Target, a SpoVT-AbrB domain-containing protein: MSGDKKKKTKRTVKGQLVLKTFARTTKSESLGVYLQTAEESFLIRPAAGNPFMDNPLAALAGKFIEATGRKSDYVFFADSWKEIPEDEAR

Starting design, a 92-residue minibinder: SAEELKVNEIVARLKLEPENNASKYLEAVMKYASFRMIRMLIRNLRRTIRRLRRKGRRIRRILRRVRRRLRRFLRANGAGDEEDEEEDEEED

The two are predicted to dock like this:
Amino acid sequence: MSGDKKKKTKRTVKGQLVLKTFARTTKSESLGVYLQTAEESFLIRPAAGNPFMDNPLAALAGKFIEATGRKSDYVFFADSWKEIPEDEAR
Amino acid sequence: SAEELKVNEIVARLKLEPENNASKYLEAVMKYASFRMIRMLIRNLRRTIRRLRRKGRRIRRILRRVRRRLRRFLRANGAGDEEDEEEDEEED
């Protein structure tokens, strides 16, 4: 296993978790968990697990978090996160 | 669409750590995804492979393998269509 850290830059982000639903016209439920930061909004999911697992971050909807992870194709894959007070989320 | 978002997420995960995620996500896709979603994934992988060029040679190889396995899976389940004639043009 390579010990070199390159190309995959970890970032720490802060913001408010928001749920957005797509249209209910399809049979499959479509629920996006977004992190709203001061600069942008992006999808966020745990890096662990598979894409068909429910997103546990949905349970923190409305709360503010700090998360560390990597972004790929407009999705932030969080290696870790914790709830933070609103005044600490910019 | 909801299916499009899921497909984009799967590809994004594969690009981050393809060696660790390819087998796991193939298993999950074959178990849980609709055939329509699998077709969308195959098309997205094709475009992603083309976009990666030289910088992503290892990633491209893994994604090609994932795409082939998904195409084979669809054919084995009678869900292949006229696109089955598509070949890998890569000479790696």

The site on the target combined strand residues, including Arg45, Arg70, Ser72 and Phe77, with loop residues, including Pro51, Phe52 and Asp73. In the starting design, the binder's first helix ran across both groups, while side chains from its second and third helices gathered around target Pro51 and Phe52. All structures and binding outcomes described here were computed, and none came from a measurement. Each round was built on the working design, the best one up to that point, and compared with it.

Round 1 tested Leu16Pro in the binder's first helix, where the leucine rested against target Ser72 and Phe77. The mutation was strongly disfavored by the calculation and was dropped. The variant could not be placed reliably on the target. Proline lacks the backbone NH that a helix uses for hydrogen bonding, so it probably disturbed the helix as well as removing the leucine's nonpolar contact.

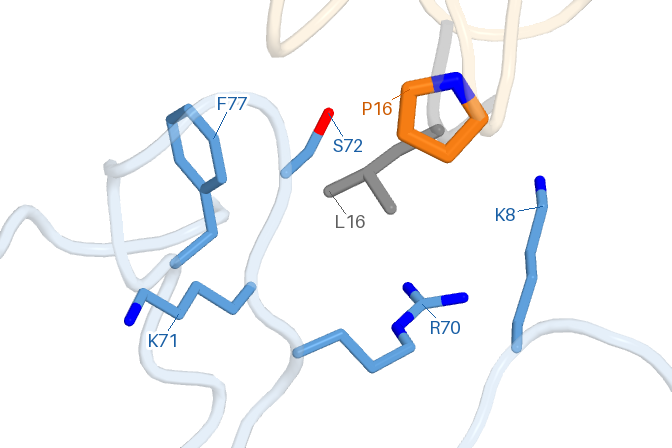
Leu16Pro overlaid on the working design's pose near target Ser72 and Phe77, with the old side chain in gray, the new one in orange and target residues in blue. In every panel, a dashed line is a polar contact in that particular model; the text counts only contacts that most of the models share.

Round 2 made Ile10Arg, also in the first helix, replacing a side chain that lay against target Pro51 and Phe52. Predicted affinity was much lower, and the isoleucine stayed. No dependable binding mode emerged, plausibly because a long, charged arginine was a poor partner for those nonpolar rings.

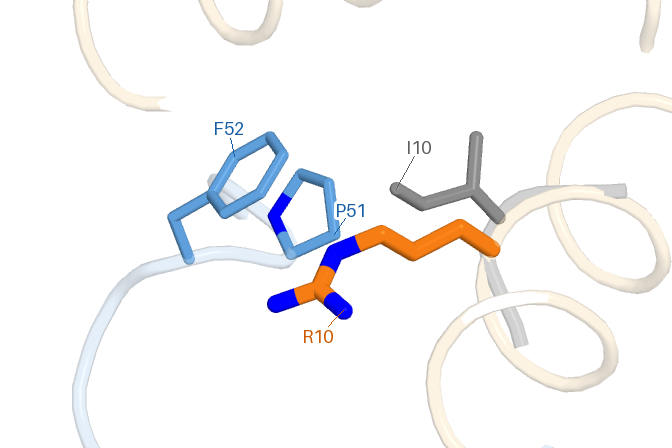
Binder mutation Ile10Arg beside target Pro51 and Phe52.

Round 3 introduced Glu17Asp in the loop after the first helix, where the glutamate formed a salt bridge with target Arg70. The change was predicted to be neutral and was not adopted. The shorter aspartate only grazed Arg70, and binder Lys15 lost its close packing with target Asp73. The result suggested that the bridge to Arg70 contributed little overall.

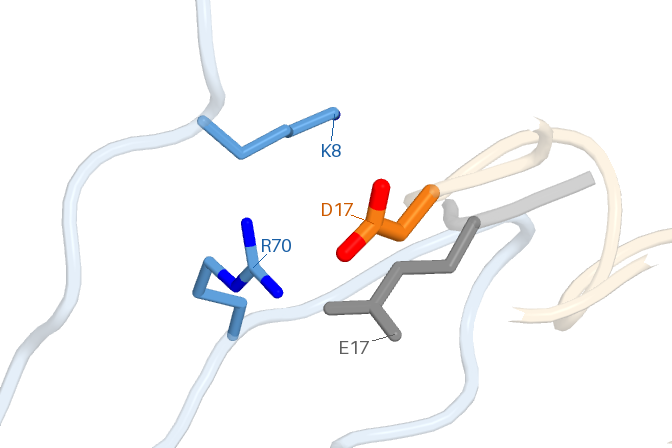
Binder mutation Glu17Asp with target Lys8 and Arg70.

In round 4, Leu16Met replaced the first-helix leucine that contacted target Ser72 and Phe77. The variant was expected to be a weaker binder and was set aside. Its position on the target was uncertain. Methionine is nonpolar and comfortable in helices, so the loss hinted that leucine's branched shape mattered too.

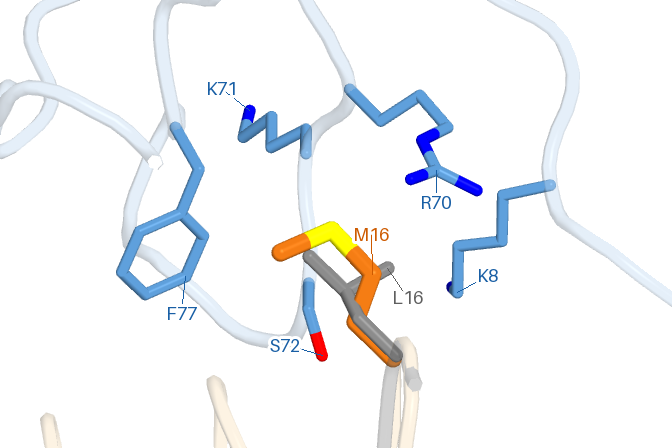
Binder mutation Leu16Met among target Arg70, Ser72 and Phe77.

Round 5 tried Tyr25Phe in the second helix, where the tyrosine leaned on target Pro51. Predicted affinity was essentially unchanged, and the working design kept its tyrosine. The phenylalanine made no consistent contact with the target, and binder Glu9 lost contact with target Phe77. Neither that contact nor the tyrosine's hydroxyl appeared essential.

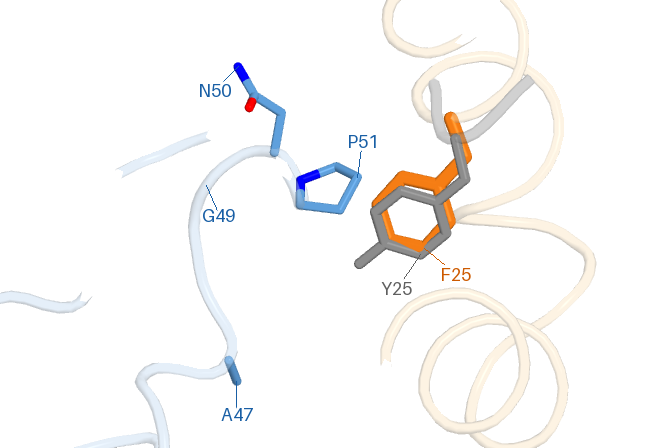
Binder mutation Tyr25Phe next to target Ala47, Gly49, Asn50 and Pro51.

Round 6 made Leu16Val at the first-helix position facing target Ser72 and Phe77. It was predicted to be highly deleterious, so leucine remained. The model gave no trustworthy arrangement of the complex. Valine is shorter and branches next to the backbone, so it may have both fallen short of Phe77 and suited the helix less well.

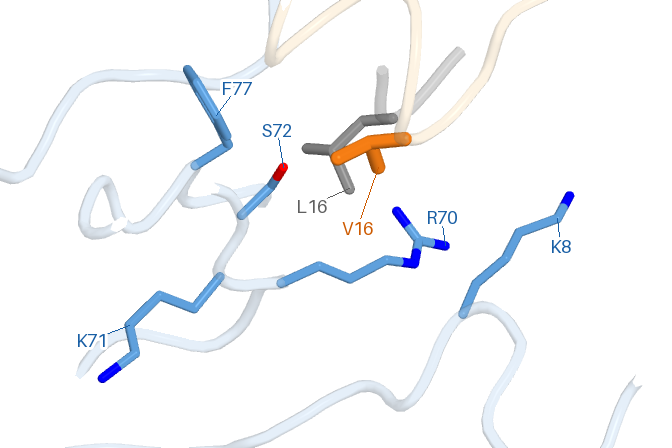
Binder mutation Leu16Val with target Arg70, Ser72 and Phe77.

Round 7 tested Glu9Gly in the first helix. The glutamate formed a salt bridge with target Arg45 and lay against that residue, Pro51 and Phe77. The variant was expected to be a much weaker binder and was discarded. Its contacts could not be assigned with confidence. Glycine removed both the charge and the contact surface and may have loosened the helix, and any of these could account for the loss.

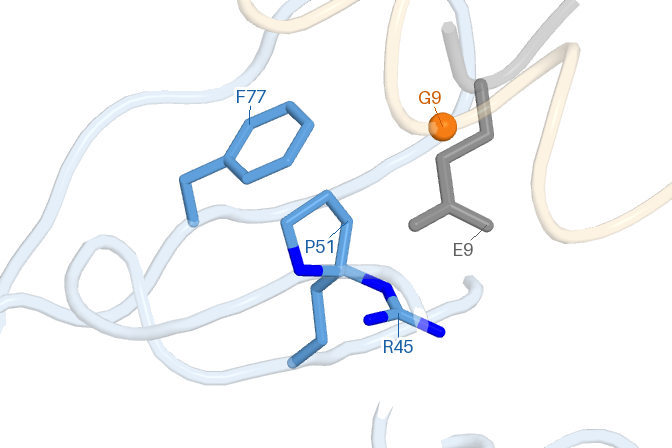
Binder mutation Glu9Gly facing target Arg45, Pro51 and Phe77.

Round 8 introduced Ala12Ser. This first-helix alanine nestled against target Ser72, Asp73 and Phe77, and its backbone hydrogen-bonded to Ser72. The mutation was disfavored by the calculation and was not kept. No reliable pose was found. Even an added hydroxyl may have been hard to accommodate in so close a fit, particularly if it shed water without gaining a hydrogen-bond partner.

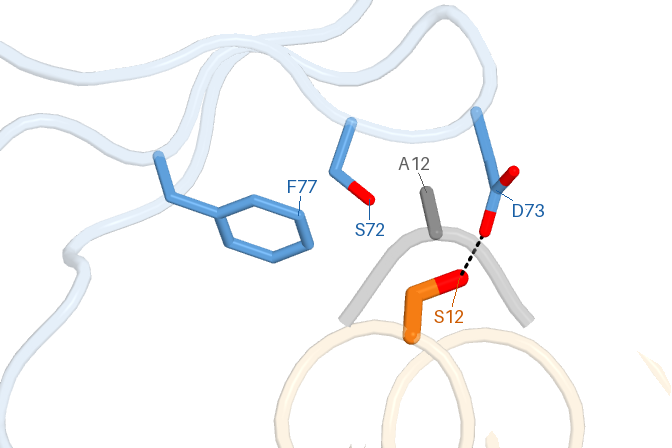
Binder mutation Ala12Ser against target Ser72, Asp73 and Phe77.

In round 9, Lys15His replaced a first-helix lysine that lay alongside target Asp73 and formed a salt bridge with it. Predicted affinity was far lower, and the lysine was retained. The variant's placement was unresolved. Histidine is shorter and mostly uncharged at neutral pH, so it probably could not maintain the ion pair.

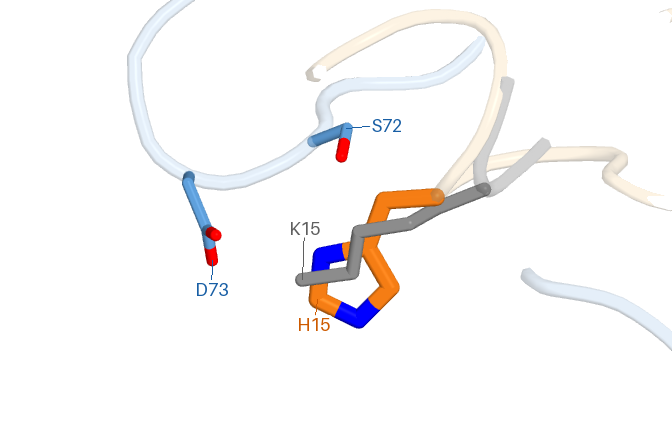
Binder mutation Lys15His near target Ser72 and Asp73.

Round 10 made Glu17Gly, removing the loop side chain that paired with target Arg70. The mutation was predicted to be beneficial and entered the working design. The glycine had no persistent contact with the target, so contacts did not explain the gain. Its backbone freedom may have let the loop settle more comfortably, something aspartate would not have offered.

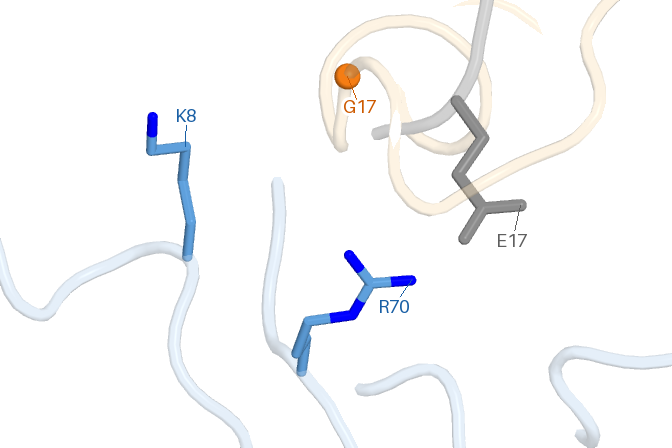
Binder mutation Glu17Gly with target Lys8 and Arg70.

Round 11 tried Ala12Lys on the design now carrying Gly17, changing the alanine tucked against target Ser72, Asp73 and Phe77. The calculation strongly disfavored it, and alanine stayed. The complex could not be modelled with confidence. As with serine, crowding was a likely cause, and any attraction between lysine and target Asp73 apparently failed to compensate.

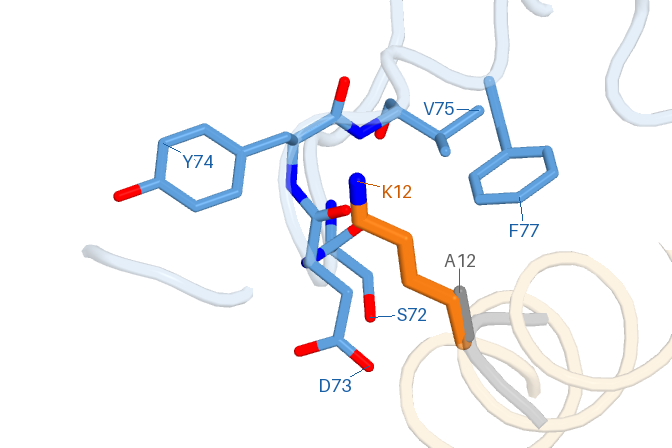
Ala12Lys overlaid on the working design's pose, with target Ser72, Asp73, Tyr74, Val75 and Phe77.

Round 12 combined Ala12Arg/Arg13Tyr in the first helix. Binder Ala12 sat against target Ser72, Asp73 and Phe77. Binder Arg13 hydrogen-bonded to the backbone of target Pro46 and Ala47, touched Pro51 and Phe77, and lay near the like charge of Arg45. The pair was predicted to be highly deleterious and was dropped. No credible pose resulted. Bulk at position 12 was a reasonable suspect, but losing the hydrogen bonds of Arg13 could also have mattered, and the effects could not be separated.

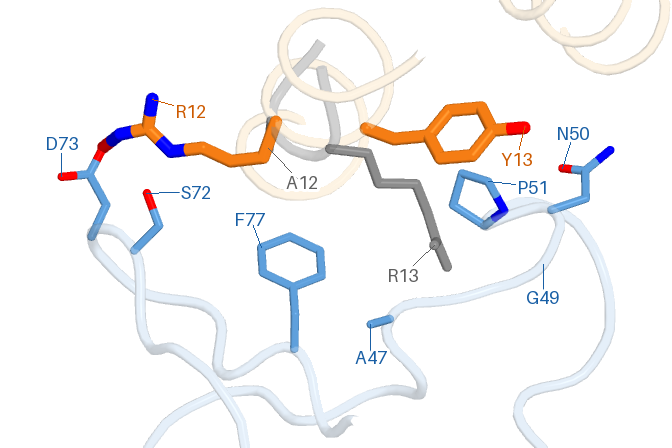
Binder mutations Ala12Arg/Arg13Tyr with target Ala47, Pro51, Ser72, Asp73 and Phe77.

Round 13 combined Leu5Glu/Asn20Trp. The leucine, in the first helix, contacted target Phe22, while the asparagine, in the second, only brushed target Arg70. The variant was expected to be a stronger binder, and both mutations were carried forward. Glu5 still lay against Phe22, and Trp20 made glancing contact with target Ala47. Binder Glu9 lost contact with target Phe77, and binder Arg13 lost both its hydrogen bond to target Pro46 and its proximity to target Arg45. Reduced repulsion between the arginines may have helped, but neither mutation was tested alone, so neither could be credited.

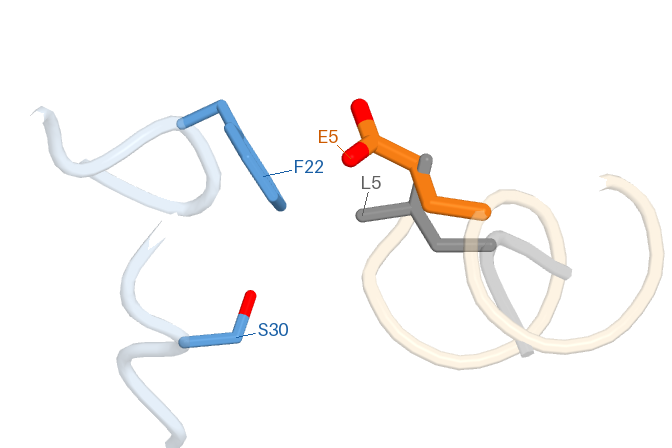
Binder mutation Leu5Glu beside target Phe22 and Ser30.

Round 14 tested Lys15Thr, replacing the first-helix partner in the salt bridge to target Asp73. Predicted affinity was much lower, leaving the working design unchanged. The variant had no well-defined placement. Like histidine, threonine lacks lysine's reach and dependable positive charge, which again pointed to the salt bridge, although its weaker preference for helices may have contributed.

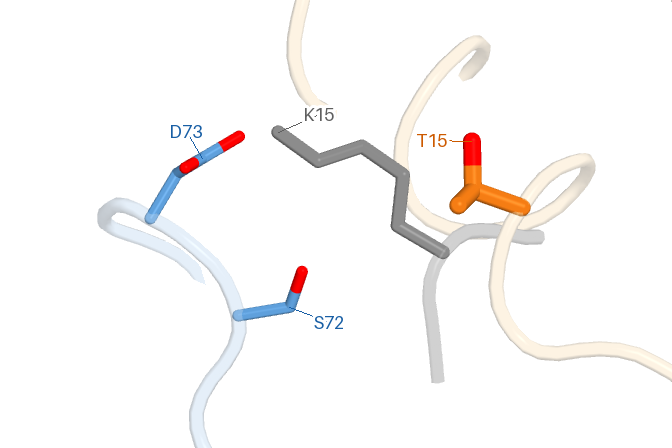
Binder mutation Lys15Thr near target Ser72 and Asp73.

Round 15 introduced Pro18Asp in the loop between the first two helices, where the proline had no lasting contact with the target. The mutation was favored by the calculation and joined the working design. Asp18 touched target Arg70 only lightly, but the binder shifted its pose and its Ala28 gained contact with target Phe52. A more pliable loop, or a negative charge near Arg70, may have allowed better seating.

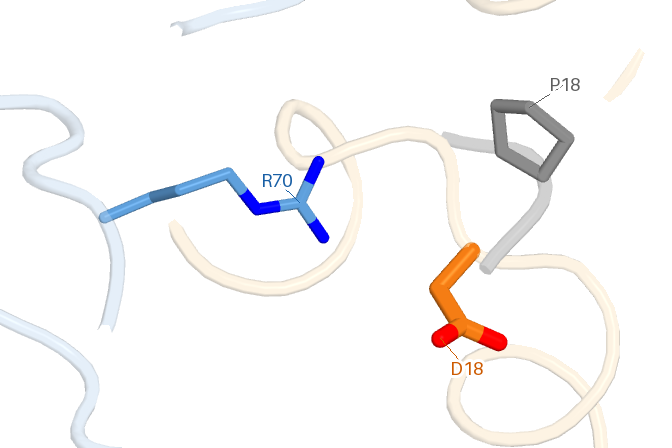
Binder mutation Pro18Asp with target Arg70.

Round 16 combined Lys6Leu/Lys15Arg in the first helix. Binder Lys6 touched target Pro51, hydrogen-bonded to its backbone and sat near the positive charge of target Arg45, while binder Lys15 paired with target Asp73. The variant was expected to be a far weaker binder, and neither mutation was kept. Its binding mode was uncertain. Leucine may have cost the hydrogen bond, or arginine may have met Asp73 with unsuitable geometry despite keeping the charge. This round could not distinguish the two.

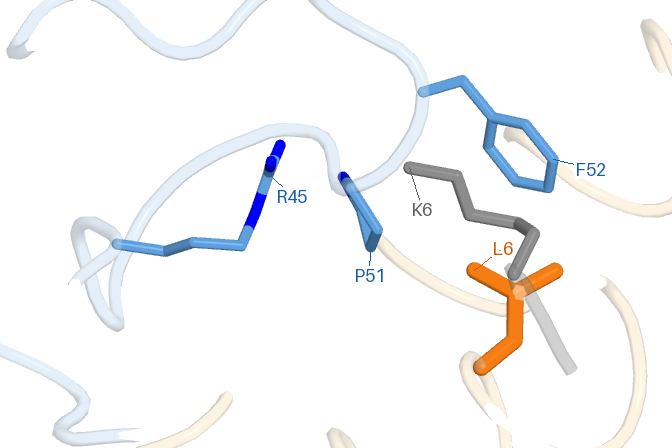
Lys6Leu overlaid on the working design's pose, with target Arg45, Pro51 and Phe52.

The best design overall came from round 15 and carried Leu5Glu/Glu17Gly/Pro18Asp/Asn20Trp. Its predicted affinity was much higher than that of the starting design, and its interface was modelled with confidence.

Final design: SAEEEKVNEIVARLKLGDEWNASKYLEAVMKYASFRMIRMLIRNLRRTIRRLRRKGRRIRRILRRVRRRLRRFLRANGAGDEEDEEEDEEED

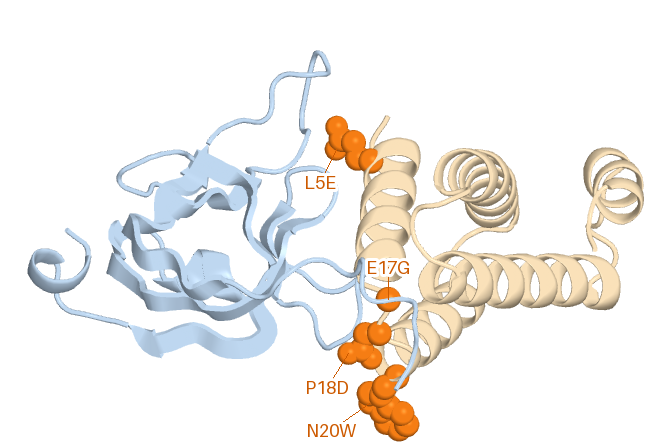
The whole final complex, with the target in pale blue, the binder in pale orange and the side chains that differ from the start as orange spheres.

Taken together, the predictions favored a binder that kept the contacts along its first helix from position 6 to 16. That meant nonpolar Ile10 against target Pro51 and Phe52, a very small Ala12 against target Ser72, Asp73 and Phe77, and the particular shape of Leu16 beside target Ser72 and Phe77. Complementary charges flanked these contacts, with binder Glu9 meeting target Arg45 and binder Lys15 meeting target Asp73. Binder Lys6 and Arg13 hydrogen-bonded to the target's backbone, although each was changed only alongside another mutation. Binder Ala28, Val29, Tyr32, Ala33 and Met37 gave target Phe52 largely nonpolar surroundings but were never varied.

The calculation disfavored proline or glycine at the first-helix contacts where they were tried, arginine at position 10, the larger residues tried at position 12, uncharged replacements for Lys15, and even conservative substitutes for Leu16. Its gains came at the margins of the interface, from glycine at 17 and aspartate at 18 in the loop, and from Glu5 and Trp20 taken together.